# Reading a nanobody interface on an SPX domain-containing protein

The starting design is a nanobody that sets all three CDR loops against a mostly helical, acid-rich face of its target, an SPX domain-containing protein from Monilinia.

Target sequence: MSQNNTTHEFEMNFDEYIESIHSDLAYWEMLDETEVAITEQIARYEDRFLNTNFKIMVMERKRRQLASDSITPRVRQVELLSEYDNILNLLHPVLEWLKAQKEDLKDLWEARVRGDVETARDIEEAMDLEPAYF

Starting nanobody: QVQLVESGGGLVQAGGSLRLSCAASGLNLKYRNLGWFRQAPGKEREFVAAIFRNGGAFYADSVKGRFTISRDNSKNTQYLQMNSLKPEDTAVYYCAATKRHSPNDEGGYDYWGQGTQVTVSS

Structure prediction before any mutation:
């Protein structure tokens, strides 16, 4: 049985952890190309949101640990803290985007359930979705 | 039929403030990326500010720190708060909305208002 790499996110160095974030984002982008029922799409965005939020939490923990580290030279410490802040500035907009996508899909589902064809069409156009049922 | 209507323009002294409004009909702004552009006499239209569906806001360097874009989805309206106005801000201001709410503004803006004049006197 091979080693499970998912537990290594807490032990990875900075570069490895950043690469895992980019890999997750690329995978989720690929999943968006697959046509699925609206309830499954909502669940996918919820999973992405929770995963992204978890990565932010891990990154903030690593940043706090670095900020209190007495071993790393101060000049290098400042440089690394800036890199953490740059990545956090990237992840927060992603988190807000995922929240918005999930909320808009819930609005679409509710509009279809209540028979509000005009609202449903407006949301479908804005999200570039097929007018088929979801 | 989609219509964007700007209001709140006018004459103001340098250092003053104005708030532009853009009300939409036939389009729900909640699900769109929104923007403001301006065109001064004899110049090309230039980007001023954008607010994305996800809440992110972006500003031209010339207005950063002085202008604030916002939206009120319950009124189907977007706003541009302009503070510390300079004569260089004199232009016709246009509101705009995208057809889709992509995180990247791939297609540009599809819906435009007719514009409102802002004149900043020295």
């Amino acid at each position: 049985m091979s080693q499970n790499n998912t537990t290594h996110e807490f032990e990875m160095n900075f570069d490895e952890y950043i690469e895992s974030i980019h890999s997750d984002l690329a995978y989720w982008e690929m999943l968006d190309e697959t046509e699925v029922a609206i309830t499954e799409q909502i669940a996918r965005y919820e999973d992405r949101f929770l995963n992204t939020n978890f990565k932010i939490m891990v990154m903030e923990r690593k940043r706090r640990q670095l900020a209190s580290d007495s071993i790393t030279p101060r000049v290098r410490q400042v440089e690394l803290l800036s890199e953490y802040d740059n990545i956090l500035n990237l992840l927060h907009p992603v988190l807000e985007w995922l929240k918005a996508q999930k909320e808009d899909l819930k609005d679409l589902w509710e509009a279809r359930v209540r028979g509000d064809v005009e609202t449903a069409r407006d949301i479908e156009e804005a999200m570039d979705l097929e007018p088929a049922y979801f | 039929q989609v219509q964007l209507v700007e209001s709140g323009g006018g004459l103001v002294q340098a250092g003053g403030s104005l708030r532009l409004s853009c009300a939409a009909s036939g389009l729900n702004l909640k699900y769109r990326n929104l923007g403001w552009f301006r065109q001064a006499p004899g110049k090309e239209r230039e980007f001023v500010a954008a607010i994305f569906r996800n809440g992110g806001a972006f500003y031209a360097d010339s207005v950063k720190g002085r202008f604030t874009i916002s939206r009120d989805n319950s009124k189907n309206t977007q706003y541009l708060q302009m503070n510390s106005l300079k004569p260089e801000d004199t232009a016709v201001y246009y509101c705009a909305a995208t057809k889709r709410h992509s995180p990247n503004d791939e297609g540009g803006y599809d819906y435009w208002g007719q514009g409102t004049q802002v004149t900043v006197s020295s």

Numbering runs sequentially along each chain, without an antibody scheme. In CDR1, K30 and Y31 engage target D107, while R32 pairs with target D122. In CDR2, R53 forms a salt bridge with target D104 and N54 rests on target W97. In CDR3, R100 pairs with target D128, H101 reaches target Q101, D104 and A126, and P103 leans on W97.

Every structure and effect described here comes from computational prediction, and none is measured. Each step alters the incumbent, meaning the best design so far, and is compared with it.

## Around target D104 and D107

Relative to the starting design, K30→H with R53→Y is predicted to bind worse. The old side chains form salt bridges with target D107 and D104, respectively, which neither a mostly neutral histidine nor a tyrosine readily reproduces. Lost charge pairing is a plausible cause, but the variant has no reliable placement and the swaps cannot be judged separately.

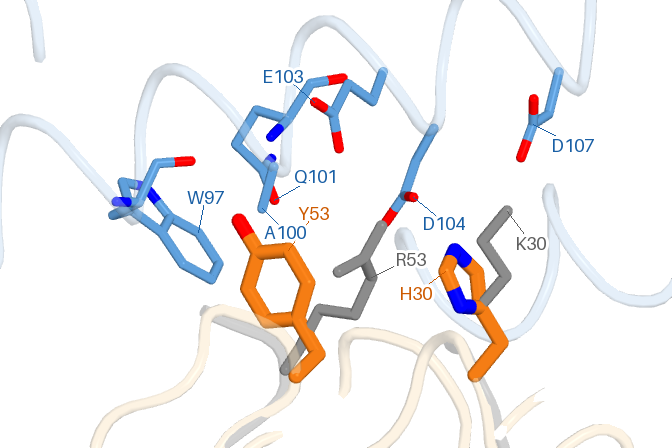
R53→Y and K30→H are laid onto the earlier pose, with old side chains gray, new ones orange and target residues, including A100, D104 and D107, blue. Dashes in these pictures mark polar contacts in a single prediction; the text goes by what most predictions agree on, which may be fewer bonds.

Introduced together, R53→A and S102→M are a predicted setback for binding. Alanine gives up the arginine's charge and its reach toward target A100 and D104, while methionine adds bulk where serine only grazes target W97. The new arrangement is uncertain, so either swap could be responsible.

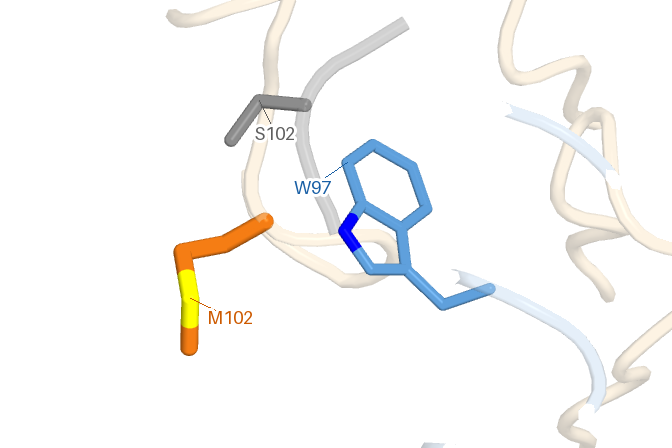
S102→M is overlaid on the earlier pose beside target W97.

## The loops facing target D122 to A126

With binder K99→D in CDR3, predicted affinity decreases. The lysine makes only glancing contact with target E125 and A126, and the variant cannot be placed with confidence. Repulsion between the new aspartate and E125 may contribute.

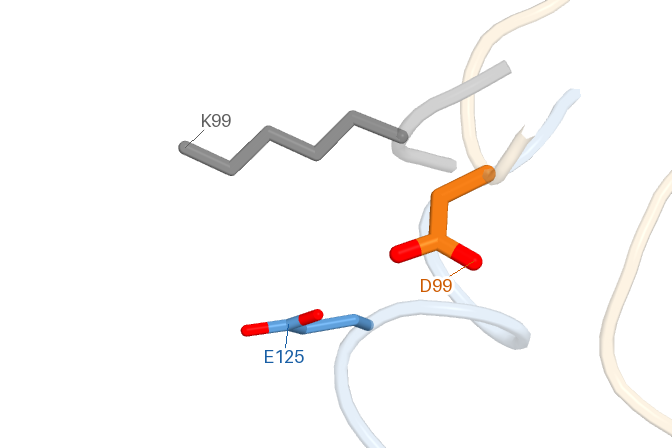
Binder K99→D is shown with target E125.

At the same position, K99→L is predicted to be detrimental to binding. Again no dependable pose emerges. Leucine is uncharged, so repulsion cannot explain both results, and losing the positive charge near target E125 may be a cost in itself.

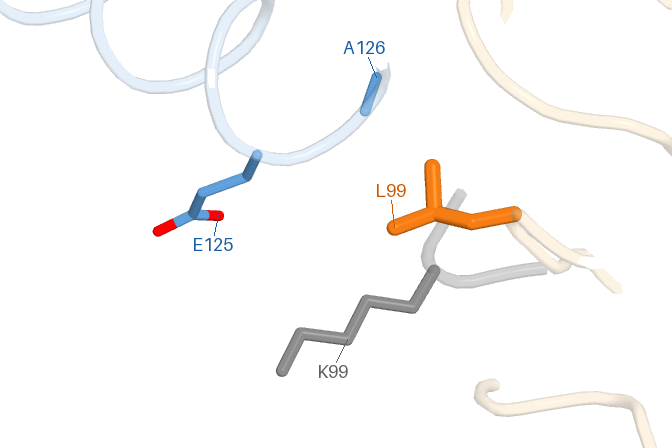
Binder K99→L is laid onto the earlier pose near target E125 and A126.

The Y31→M mutant shows diminished binding in the prediction. Tyrosine lies against target D104, D107 and I123 and hydrogen-bonds to D107. Where methionine would sit is unclear, but it has neither the flat ring nor the hydroxyl that seem to suit this partly polar, partly greasy patch.

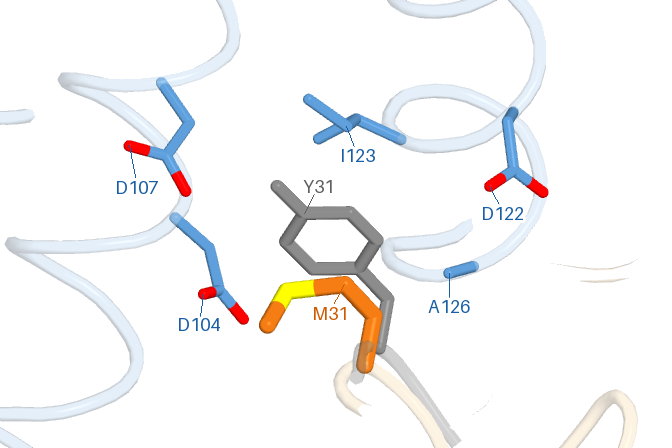
Y31→M is overlaid on the earlier pose among target D104, D107, D122, I123 and A126.

Computationally, the binder carrying L27→I binds comparably to the incumbent. Both isomers merely brush target D122, so moving the side chain's branch point apparently matters little at this edge of CDR1. Leucine stays.

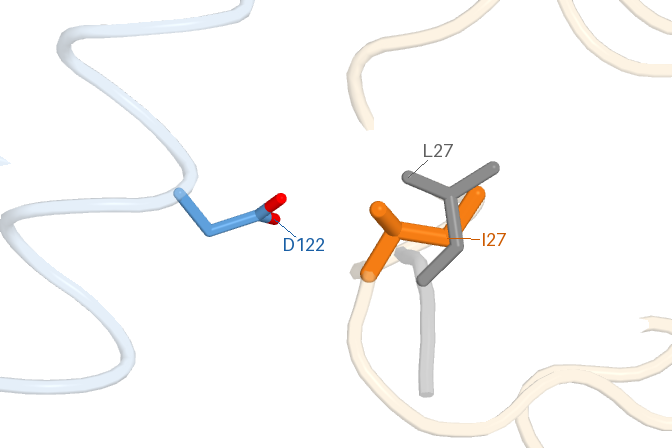
L27→I is shown next to target D122.

Relative to the incumbent, still the starting design, binder K99→W is predicted to bind worse. A large neutral ring replaces the lysine near target E125 and A126, and no trustworthy pose results. Acidic, aliphatic and aromatic replacements all fall short, suggesting that lysine's charge, or its effect on loop shape, matters more than its light contact implies.

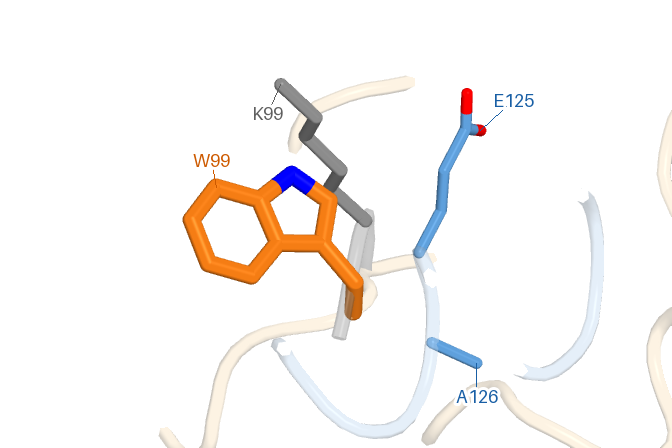
Binder K99→W is laid onto the earlier pose by target E125 and A126.

## The middle of CDR3 and neighboring CDR1

Introduced into this binder, H101→R is a large predicted improvement for binding, and it gives a new incumbent. Histidine hydrogen-bonds to target Q101 and D104 and rests against A126 and M127. Arginine keeps the Q101 bond and the backbone-to-backbone hydrogen bond with A126, while turning the D104 contact into a salt bridge. Its length and dependable positive charge likely suit that aspartate better. Elsewhere, binder R32 gains a hydrogen bond to the backbone of target D122, and binder R53 gains a salt bridge with target E103.

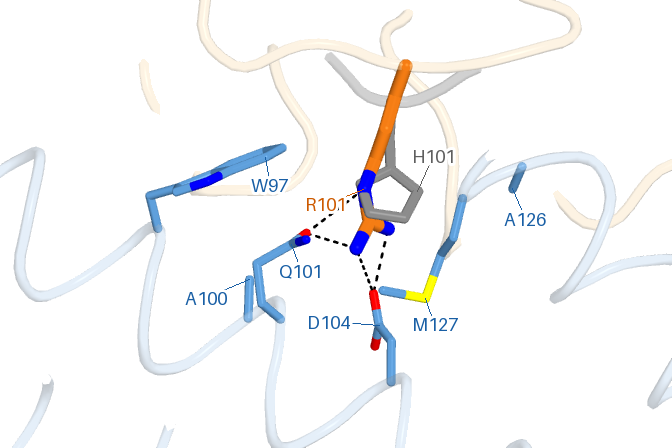
H101→R is shown with target W97, A100, Q101, D104, A126 and M127.

With L27→H and Y31→K, affinity is expected to fall sharply. L27 only skims target D122 and E125, whereas Y31 supplies packing and the hydrogen bond to target D107. Given the methionine result, losing tyrosine is the likelier cause, although the swaps are paired and the variant's placement is unresolved. Nearby acids evidently do not guarantee that adding a lysine pays off.

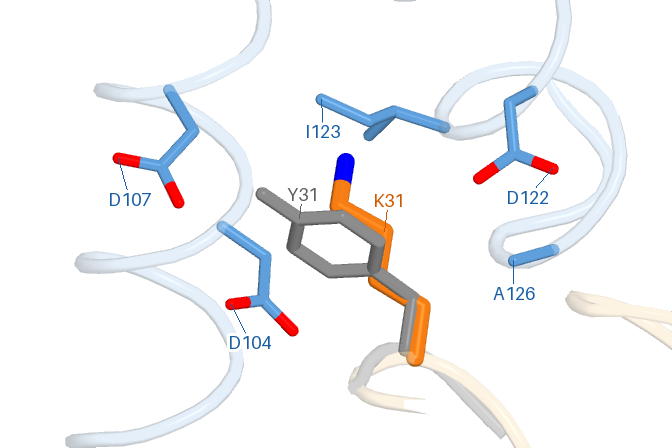
Y31→K is overlaid on the earlier pose among target D104, D107, D122, I123 and A126.

Applied to the incumbent, R100→H is predicted to be neutral for binding and is not kept. The salt bridge with target D128 goes, but histidine lies against D128 and E125 and hydrogen-bonds to the E125 backbone. Binder R101 picks up contact with target M127, while binder K99 loses a salt bridge with E125. These gains and losses may roughly cancel.

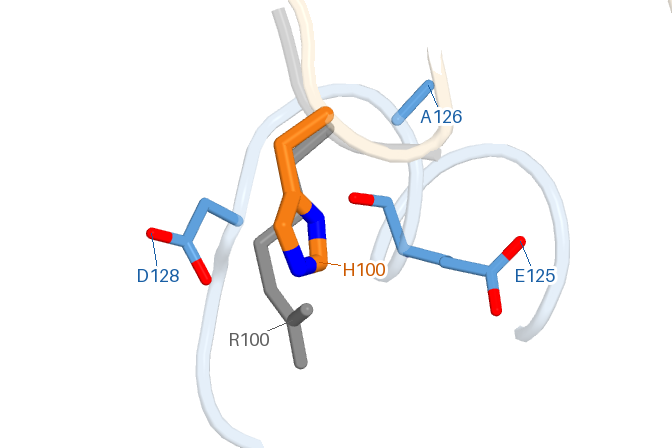
R100→H is shown with target E125, A126 and D128.

## The helix around target P93 and E96

The double mutant N54→S and D105→P shows enhanced predicted binding, and both swaps carry forward. In the outgoing incumbent, asparagine simply rests on target E96. The shorter serine hydrogen-bonds to that residue's side chain and backbone and also touches target K99. Proline settles against target P93, where the aspartate has no lasting contact, and it may also stiffen CDR3.

Binder F52 gains packing with target P93 and E96, and binder N28 exchanges a backbone hydrogen bond to target D122 for a side-chain one. Binder K30 and Y31 lose their polar links to target D107. Neither swap can take the credit alone.

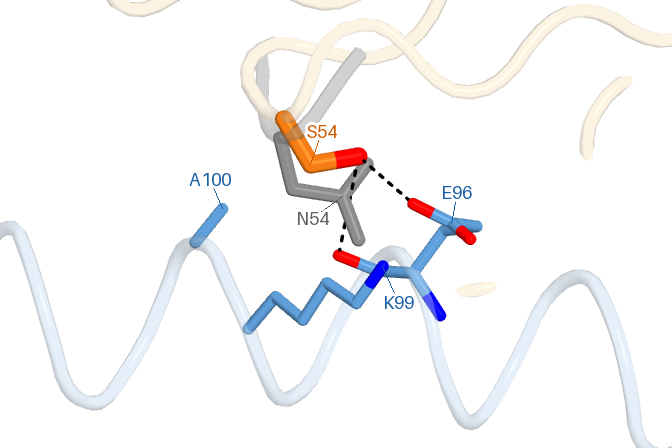
N54→S is shown with target E96, K99 and A100, with the old binder laid onto the new pose.

Computationally, the binder carrying F58→Y and P103→G compares unfavorably with the incumbent. F58 covers target H92, P93 and E96, and P103 sits against target V94 and W97. Neither replacement holds a steady contact. Binder F52 also leaves W97 and S54 loses its bond to the E96 backbone, although Y31 regains target D107. Glycine may loosen the loop, or the added hydroxyl may fit poorly, and this step cannot separate the two.

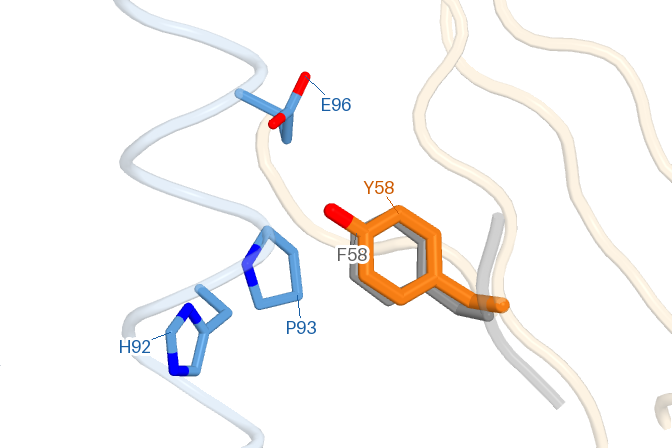
F58→Y is shown with target H92, P93 and E96.

## The binder's arginines and the target's acidic side chains

Relative to the incumbent, R32→Y with R101→Y is expected to bind far worse. R32 forms salt bridges with target D122 and E125, while its replacement hardly reaches D122. Y101 abandons the arginine's bonds to target A100, Q101, D104 and A126 and lies instead against P93, E96, W97 and P131. The whole nanobody shifts, and new salt bridges from binder K30 and K99 do not make up the difference. Losing the R101 network is a reasonable explanation, though position 32 may share the blame.

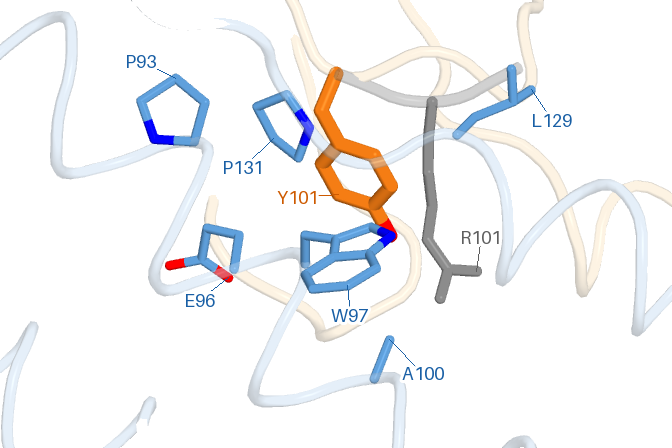
R101→Y is shown with target residues including P93, E96, W97 and P131, with the old binder laid onto the new pose.

Introduced alone, R100→V is a predicted improvement for binding and joins the incumbent. Valine still lies against target D128, without the salt bridge. The backbone of binder R101 gains a hydrogen bond to target W97, while binder R32 loses its bridge to target D122. Together with the histidine result, this suggests that charge pairing with D128 is dispensable. A compact, branched residue may position the neighboring R101 better.

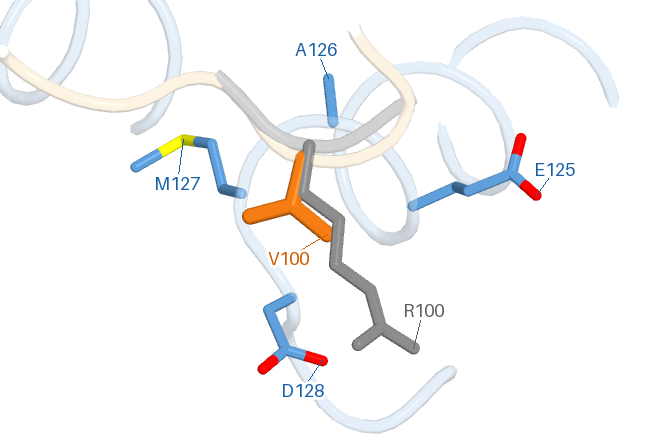
R100→V is shown with target E125, A126, M127 and D128.

With R32→K and R53→A, predicted affinity increases, and both swaps are kept. Lysine preserves the salt bridge with target E125 and the contact with A126, and binder N28 gains packing against target D122. Alanine surrenders salt bridges with target D104 and D107 and scarcely meets the surface, so the contacts do not readily explain the gain. R53→A also appears in the unfavorable pairing with S102→M, but both its partner and its background differ here. A losing pair need not rule out each of its members.

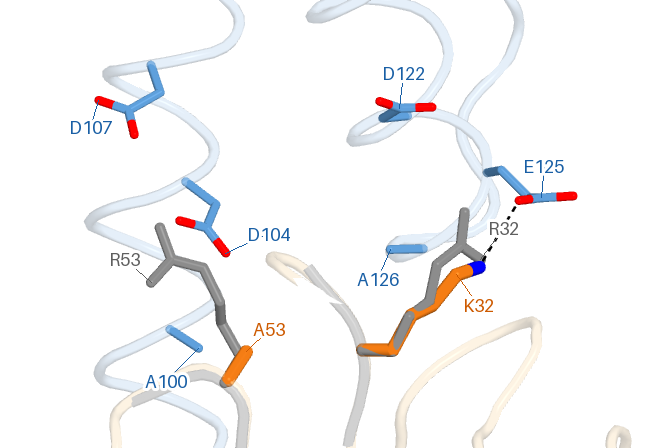
R32→K and R53→A are shown with target A100, D104, D107, D122, E125 and A126.

## The interface as a whole

The best design of the series carries R32→K, R53→A, N54→S, R100→V, H101→R and D105→P. It is predicted to bind far better than the start, and its interface is modelled with confidence.

Final nanobody: QVQLVESGGGLVQAGGSLRLSCAASGLNLKYKNLGWFRQAPGKEREFVAAIFASGGAFYADSVKGRFTISRDNSKNTQYLQMNSLKPEDTAVYYCAATKVRSPNPEGGYDYWGQGTQVTVSS

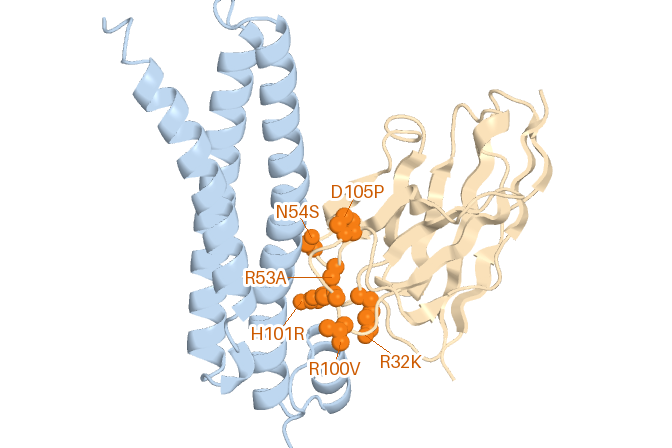
The whole final complex shows the target in pale blue and the binder in pale orange, with side chains that differ from the start as orange spheres.

The predictions favor positive charge at particular binder positions. The clearest case is arginine at 101, which pairs with target D104 and hydrogen-bonds to W97, A100, Q101 and A126. Lysines at binder positions 32 and 99 suit the area around target E125. Yet valine outranks arginine at 100, and alanine is accommodated at 53, so an available salt bridge is not always worth having.

Around those charges, the favored binder puts tyrosine at 31 against target D104 and I123, and covers the stretch from target H92 to W97 with phenylalanines at 52 and 58 and prolines at 103 and 105. Small polar side chains, N28 and S54, supply hydrogen bonds to target D122 and E96, respectively.

The predictions argue against trading binder Y31 for a flexible chain, or binder K99 for an acidic or hydrophobic residue. With less certainty, because the swaps come in pairs, they also discourage tyrosines at 32 and 101 and changes that loosen the packing of F58 and P103.